A binder at this site has to cover greasy helical side chains and also satisfy the exposed backbone of a neighbouring loop, which has polar groups to pair. The target is a PapB/FocB family fimbrial expression transcriptional regulator from Escherichia coli, possibly a single domain of it, and the binder is a nanobody. All structures and changes in binding described here come from computation, not from laboratory measurement.

Target sequence: MCKDDTKCCPKINSNELYPGGVDEKHFLLLVSIAPIYSVNVYKSLRAYFVEGRSRRYICDNYKINNGYLTVSINKINNLHRSLIRILRYYV

Starting nanobody: QVQLVESGGGLVQAGGSLRLSCAASGIQFSDVSGAWYRQDPGKQRALVARIALIGHAMYDDSVKGRFTISRDNAKNTVHLQMNSLKPEDTAVYYCNALELDSLSEYWGQGTQVTVSS

This is the structural model for those sequences.
């Protein structure tokens, strides 16, 4: 029961997706339209957004450097921000 | 009922090409994410390539520039064009469809690809 929109759903409307704050279905929908071209990048982003793994863990376990991980995370957050801006025209 | 039927596997010399095809019934590839996985003996299936709903593709690093996944919505098929084949590409290849709303996965029977040196 959600009686305060900002407390129940504030992260859906925020400008940034938090690590571990994206459920599996939400993540899969984002990457269905985001231009992710590498399976390794996909797995890294899932570890970050869905599993809430640290950037260090991801860099150590997925052989991705921190700069490229940052670019990839920003790609997803840029998509998220664009969707928030468009949403009013579809609801 | 959902059915995925793979074809196009076989034996080929290193450096050669194969084209895998996956025909679907009971779902539309225009509505789901299509993919190809490989399985080596004793290992879990590994994602080789996936095509997103809007048409862009992701690849495992070992196949980038050699393999191309594509989708033909009119024929309800997904393909994997495999060029410059290497012996390490030898595996059973599986077609996969992922329905994003339910997270349901559907699998084909698998097709053997064997690359001889």
């Amino acid at each position: 029961m959600c009686k305060d929109d900002t407390k129940c759903c504030p992260k859906i409307n925020s400008n940034e997706l938090y690590p571990g704050g994206v459920d599996e279905k939400h993540f899969l929908l984002l990457v269905s339209i985001a231009p992710i071209y590498s399976v390794n990048v996909y797995k890294s982003l899932r570890a970050y957004f869905v599993e809430g793994r640290s950037r260090r863990y991801i860099c150590d376990n997925y052989k991705i450097n921190n700069g490229y991980l940052t670019v990839s995370i920003n790609k997803i957050n840029n998509l998220h921000r664009s969707l928030i801006r468009i949403l009013r025209y579809y609801v | 009922q959902v059915q995925l039927v793979e074809s196009g596997g076989g034996l080929v010399q290193a450096g050669g090409s194969l084209r895998l095809s996956c025909a679907a019934s009971g779902i539309q590839f225009s509505d789901v994410s299509g993919a190809w996985y490989r399985q080596d003996p004793g290992k879990q299936r590994a994602l080789v390539a996936r095509i997103a709903l809007i048409g862009h593709a992701m690849y495992d690093d070992s196949v980038k520039g050699r393999f191309t996944i594509s989708r033909d919505n009119a024929k309800n098929t997904v393909h994997l064009q495999m060029n410059s084949l290497k012996p390490e590409d030898t595996a059973v290849y599986y077609c996969n469809a992922l329905e994003l709303d339910s997270l349901s996965e559907y699998w084909g029977q698998g097709t053997q690809v064997t690359v001889s040196s």

Numbering runs sequentially along each chain, with no antibody scheme. In the starting model, the binder's CDR2 lies along target residues S32 to V39, while its CDR3 meets the target helix around K25, L28 and L29. Each variant is compared with the parent sequence, meaning the best design up to that point.

For I54→T in CDR2, the predicted change in binding is negligible, and the parent sequence stays. Isoleucine rests against target I33, whereas the smaller, more polar threonine only grazes target S32 and I33. That hydrophobic contact seems to contribute little.

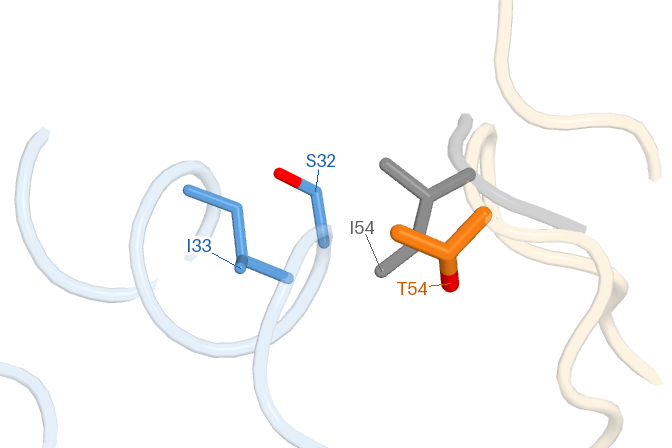
I54→T beside target S32 and I33, with the old side chain gray, the new one orange and target residues blue. In every panel, a dashed line is a polar contact in that particular model; the text counts only contacts that most of the models share.

If D101→L is made in CDR3, binding is expected to be far poorer, and the substitution is dropped. The parent's D101 hydrogen-bonds to target K25 through its own backbone, and the variant cannot be placed reliably. Leucine has the same backbone groups, so aspartate may matter for loop shape or for its negative charge near the lysine.

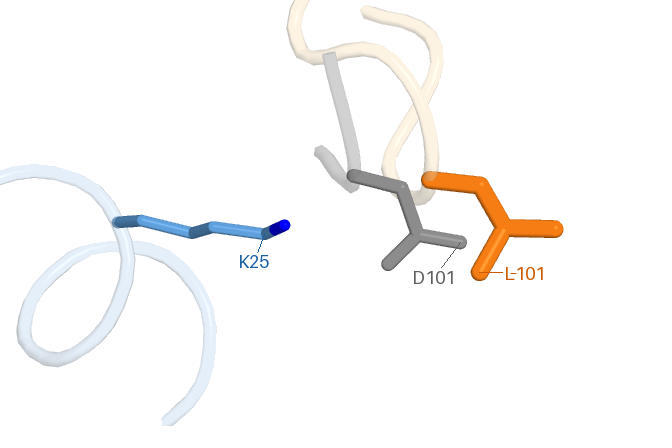
D101→L, overlaid on the parent pose, with target K25.

Predicted engagement of the target wanes with Y59→T in CDR2, which is not kept. Binder Y59 pairs backbone to backbone with target Y37 and V39, but the threonine variant has no dependable pose. The tyrosine side chain may help hold this stretch in position for pairing.

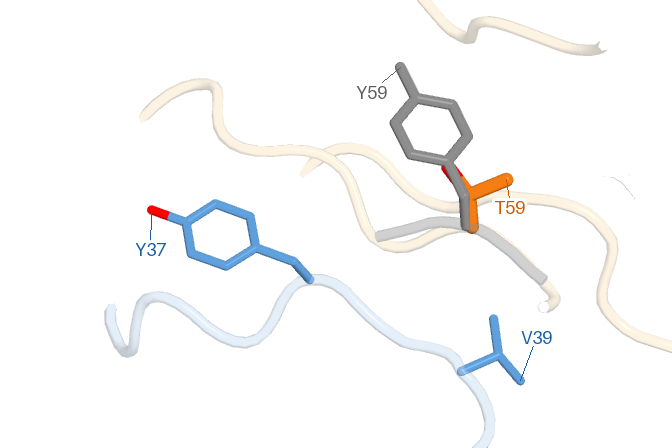
Y59→T with target Y37 and V39.

Given S33→M in CDR1, the binder is predicted to bind better, and this variant becomes the parent sequence. Serine has no steady contact, while the longer methionine reaches target S32. Binder L53 also gains a backbone hydrogen bond with S32, and binder H56 shifts its packing from target I33 to Y37. Methionine plausibly fills a gap and helps CDR2 settle.

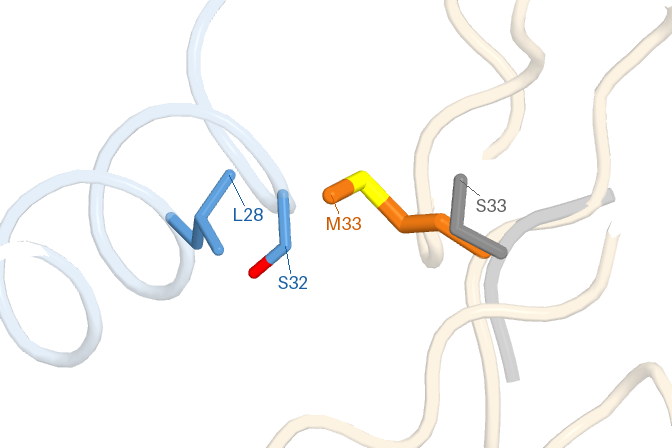
S33→M with target L28 and S32.

Modelling places M58→Y, in CDR2, far below the parent sequence, so methionine stays. It nestles among target I36, Y37, S38, V39 and Y42. Tyrosine keeps these neighbours and adds V31, but binder H56 loses its hydrogen bond to the target's A34 backbone. The rigid ring probably fits less well than a flexible chain, despite touching more of the target.

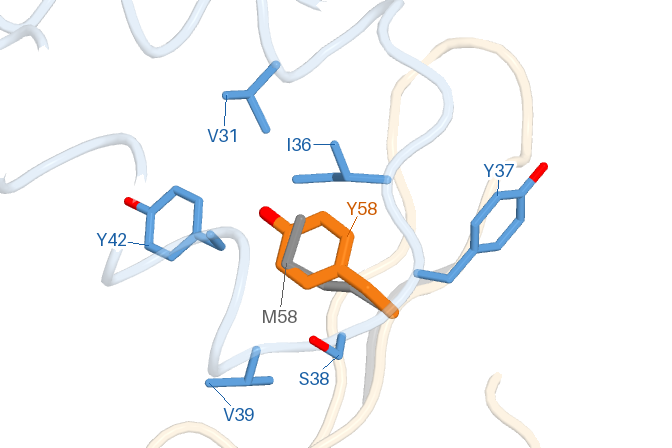
M58→Y with target V31, I36 to V39 and Y42.

With A52→R in CDR2, the binder's predicted hold is much weaker, and the variant is set aside. Alanine simply lies against target S32. Arginine adds hydrogen bonds to the target backbone at V31, A34 and I36, and binder D61 gains one to target S38. However, binder L53 loses its backbone bond and packing with S32, and binder H56 loses its bond to A34. Arginine appears too long to reach this backbone without displacing its neighbours.

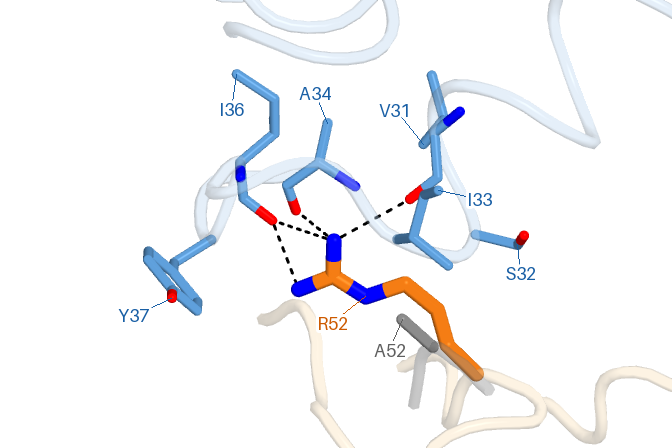
A52→R with target V31 to A34, I36 and Y37.

For M58→D together with D101→T, predicted binding falls sharply, and neither is retained. No reliable pose emerges. The pair puts a charge in place of the methionine that lies along the target loop and removes one near target K25. Either could be responsible, and this variant cannot separate them.

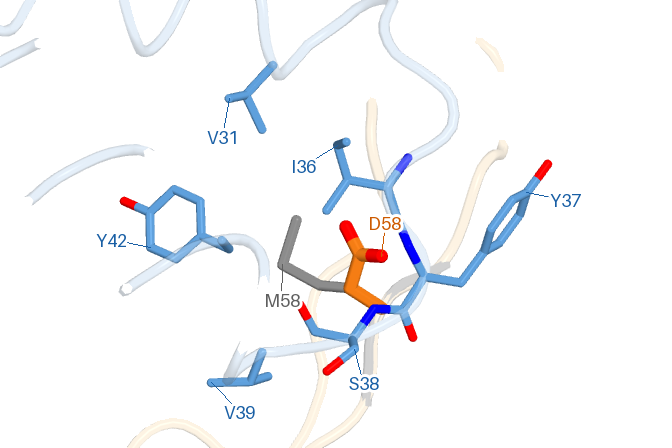
M58→D, overlaid on the parent pose, with target V31, I36 to V39 and Y42.

If L103→R is made in CDR3, binding is expected to be poorer, so the parent sequence stands. Both side chains lie against target E24 and K25, leaving the loss unexplained by contacts alone. Arginine forms no salt bridge with E24, and its charge may be unwelcome beside the lysine.

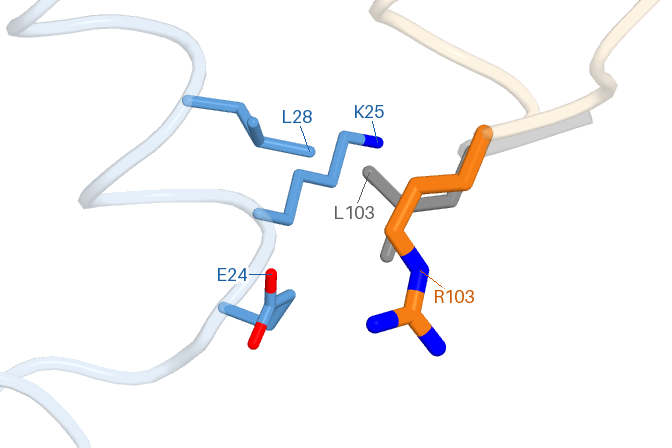
L103→R with target E24, K25 and L28.

Predicted engagement drops steeply when I54→V is combined with M58→D, and the pair is discarded. The parent's contacts at target I33 and along the loop give way to an uncertain pose. Since position 54 tolerates threonine, which is similar in size to valine, aspartate is the likelier cause.

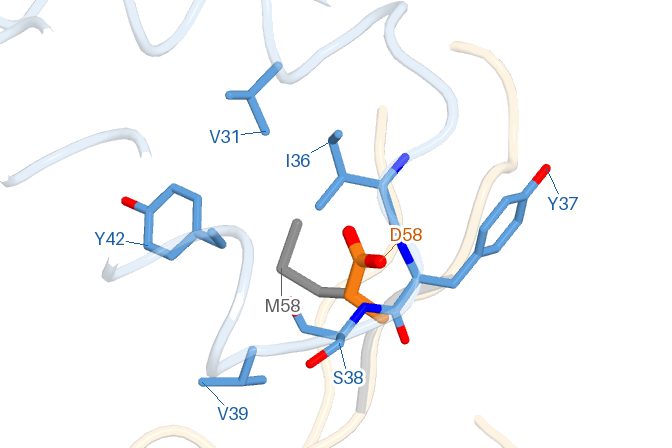
M58→D from this pair, overlaid on the parent pose, with target I36 to V39 and Y42.

Given Y59→W, the binder is predicted to bind worse, and tyrosine is retained. The backbone bonds to target Y37 and V39 survive, but binder H56 moves off target Y37 and onto I33 and A34. With both threonine and tryptophan falling short, tyrosine may be the size that best supports this part of CDR2.

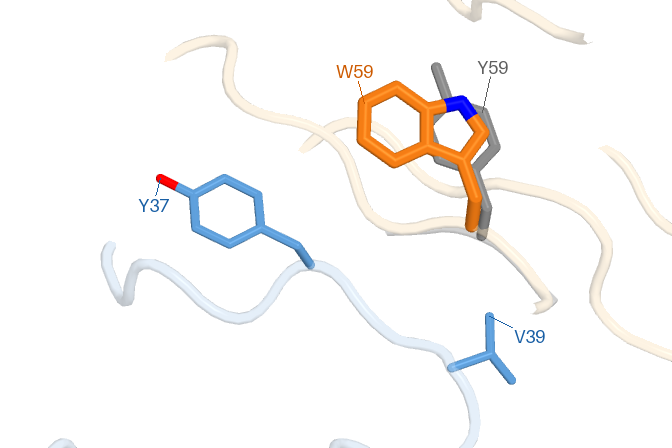
Y59→W with target Y37 and V39.

The prediction for R50→S in CDR2 lies below the parent sequence, which is kept. Arginine only brushes target Y42, and serine has no steady contact. So light a touch hardly explains the loss, although arginine might also support nearby binder side chains.

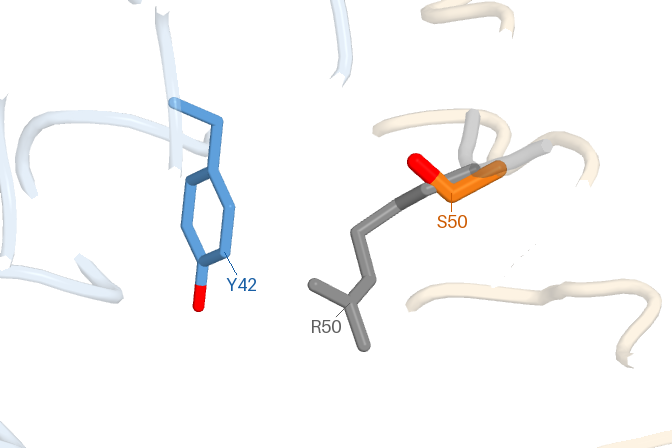
R50→S with target Y42.

In the variant carrying M58→Y and Y59→V, the predicted hold is much weaker, and both are dropped. The modelled pose becomes unreliable, so neither the packing at 58 nor the backbone pairing at 59 can be traced. M58→Y is already very costly alone, leaving valine's share unknown.

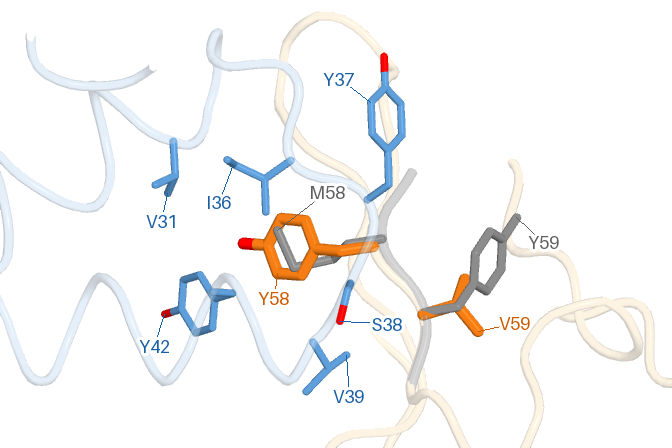
M58→Y and Y59→V with target V31, I36 to V39 and Y42.

For M58→D alone, predicted binding falls sharply, and the parent sequence is unchanged. Methionine's packing from target I36 to Y42 is replaced by no dependable pose. A short carboxylate is presumably expensive to bury among these largely nonpolar neighbours. This substitution is enough to account for the earlier pairs containing it.

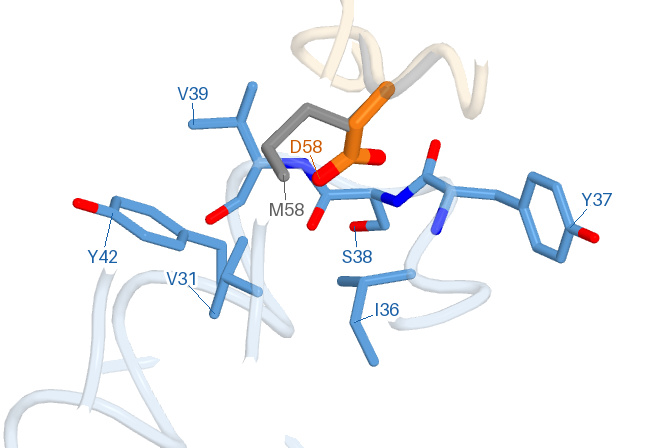
M58→D alone, overlaid on the parent pose, with target V31, I36 to V39 and Y42.

If H56→F is made in CDR2, binding is expected to be better, and it joins S33→M in the parent sequence. Histidine hydrogen-bonds to the target's A34 backbone and touches P35 and Y37. Phenylalanine gives up that bond but spreads across target I33, A34, P35 and Y37. Nonpolar coverage of this patch seems worth more than the polar contact.

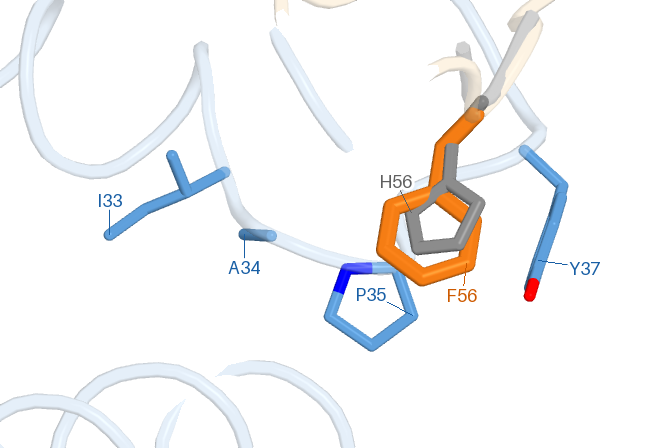
H56→F with target I33, A34, P35 and Y37.

Predicted engagement intensifies with A52→N plus L103→I, and both enter the parent sequence. Asparagine keeps alanine's contact with target S32 and adds hydrogen bonds to the backbone of V31, S32 and A34. Unlike arginine, it leaves binder L53 paired with S32, probably because it is compact. Isoleucine extends leucine's contact with target K25 to include L28. Meanwhile binder M33 gains target V31, and binder F56 leaves target I33. Neither substitution is tested alone, so the credit cannot be divided.

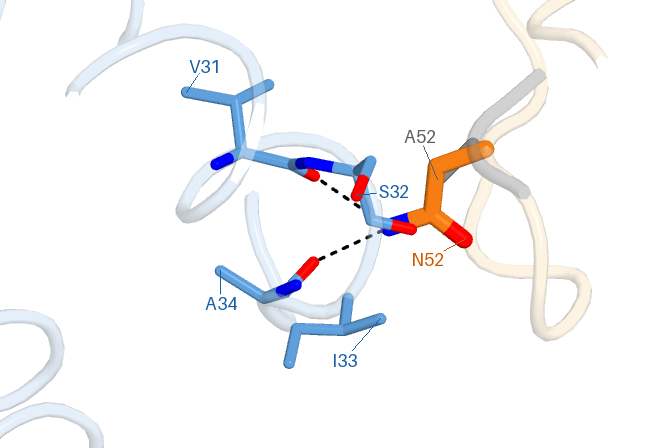
A52→N with target V31, S32, I33 and A34.

Given L53→M and Y59→W in CDR2, the binder is predicted to bind worse, and neither is carried forward. Position 53 keeps its packing and backbone bond with target S32, and position 59 its bonds with target Y37 and V39, but binder M33 loses target V31. Tryptophan's earlier cost could explain the result, so the effect of M53 remains open.

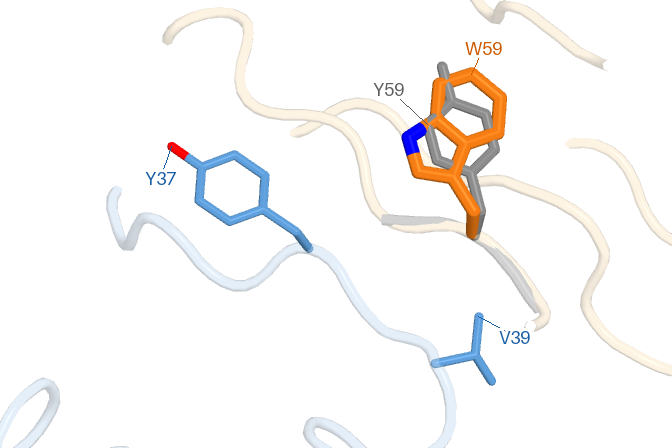
Y59→W from this pair, with target Y37 and V39.

Modelling puts A57→L, in CDR2, about level with the parent sequence, and alanine stays. Either residue makes only glancing contact with target I36 and Y37, suggesting that the added bulk points away from the interface. A new contact between binder D60 and target V39 brings no evident benefit.

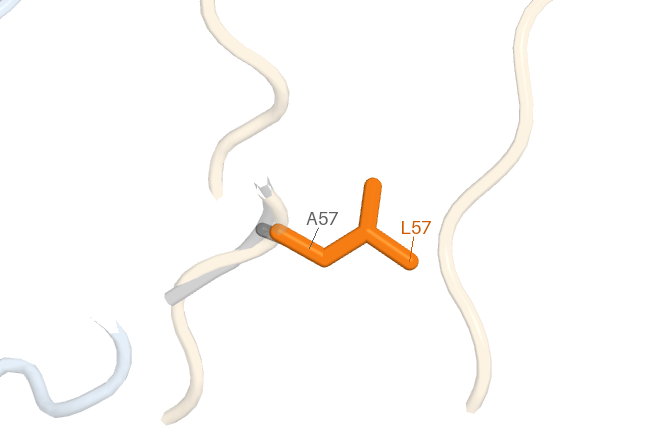
A57→L, with no target residue close enough to be drawn.

In the F56→Y variant, the predicted hold is essentially unchanged, so phenylalanine remains. Both rings cover target A34, P35 and Y37. The hydroxyl finds no hydrogen-bond partner on the target, consistent with the ring doing the work.

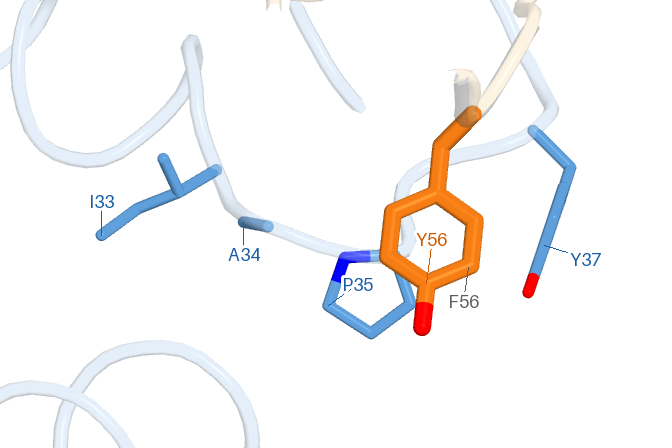
F56→Y with target I33, A34, P35 and Y37.

For M58→D with I103→A, predicted binding drops steeply, and the pair is not adopted. No trustworthy pose is obtained. Alanine shortens the side chain that covers target K25 and L28, but any cost is masked by the aspartate, which is severely damaging alone.

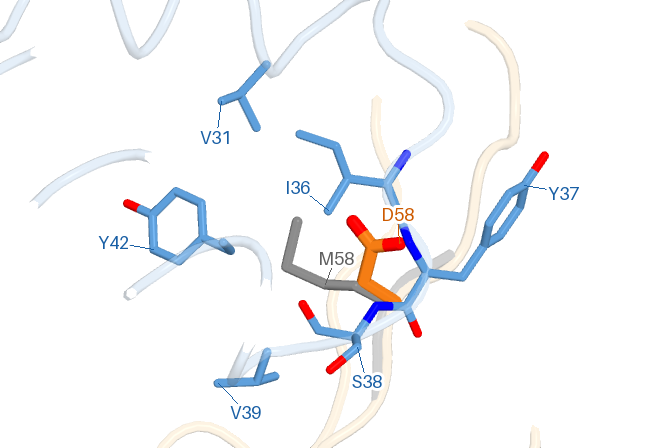
M58→D from this variant, overlaid on the parent pose, with target I36 to V39 and Y42.

The best design overall carries S33→M, A52→N, H56→F and L103→I. It is predicted to bind far better than the starting nanobody, and its interface is modelled with confidence.

Final sequence: QVQLVESGGGLVQAGGSLRLSCAASGIQFSDVMGAWYRQDPGKQRALVARINLIGFAMYDDSVKGRFTISRDNAKNTVHLQMNSLKPEDTAVYYCNALELDSISEYWGQGTQVTVSS

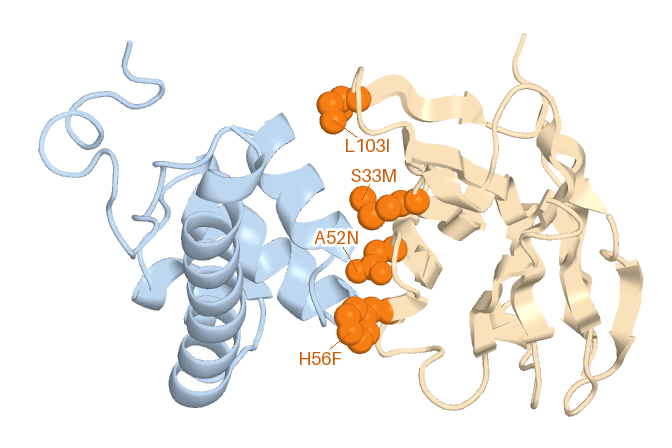
The final complex, with the target pale blue, the binder pale orange and side chains that differ from the start as orange spheres.

The predictions favor a binder whose CDR2 follows the target's backbone closely, pairing binder L53 with target S32 and binder Y59 with target Y37 and V39. Between them, position 58 is best served by flexible, nonpolar methionine, and position 56 by a phenylalanine or tyrosine ring over target A34, P35 and Y37. Methionine at binder position 33 reaches target V31 and S32. Compact, polar N52 bonds to the nearby target backbone, though its benefit is established only together with I103. Hydrophobic binder residues complete the modelled interface, with L98, L100 and I103 on the helix around target L28 and framework L47 on target V39.

The predictions also favor keeping binder R50, Y59 and D101, even though their side-chain contacts say little about why, while positions 54 and 57 show some latitude. They argue against aspartate or tyrosine at 58, arginine at 52 or 103, and added contacts that come at the expense of the existing backbone pairing.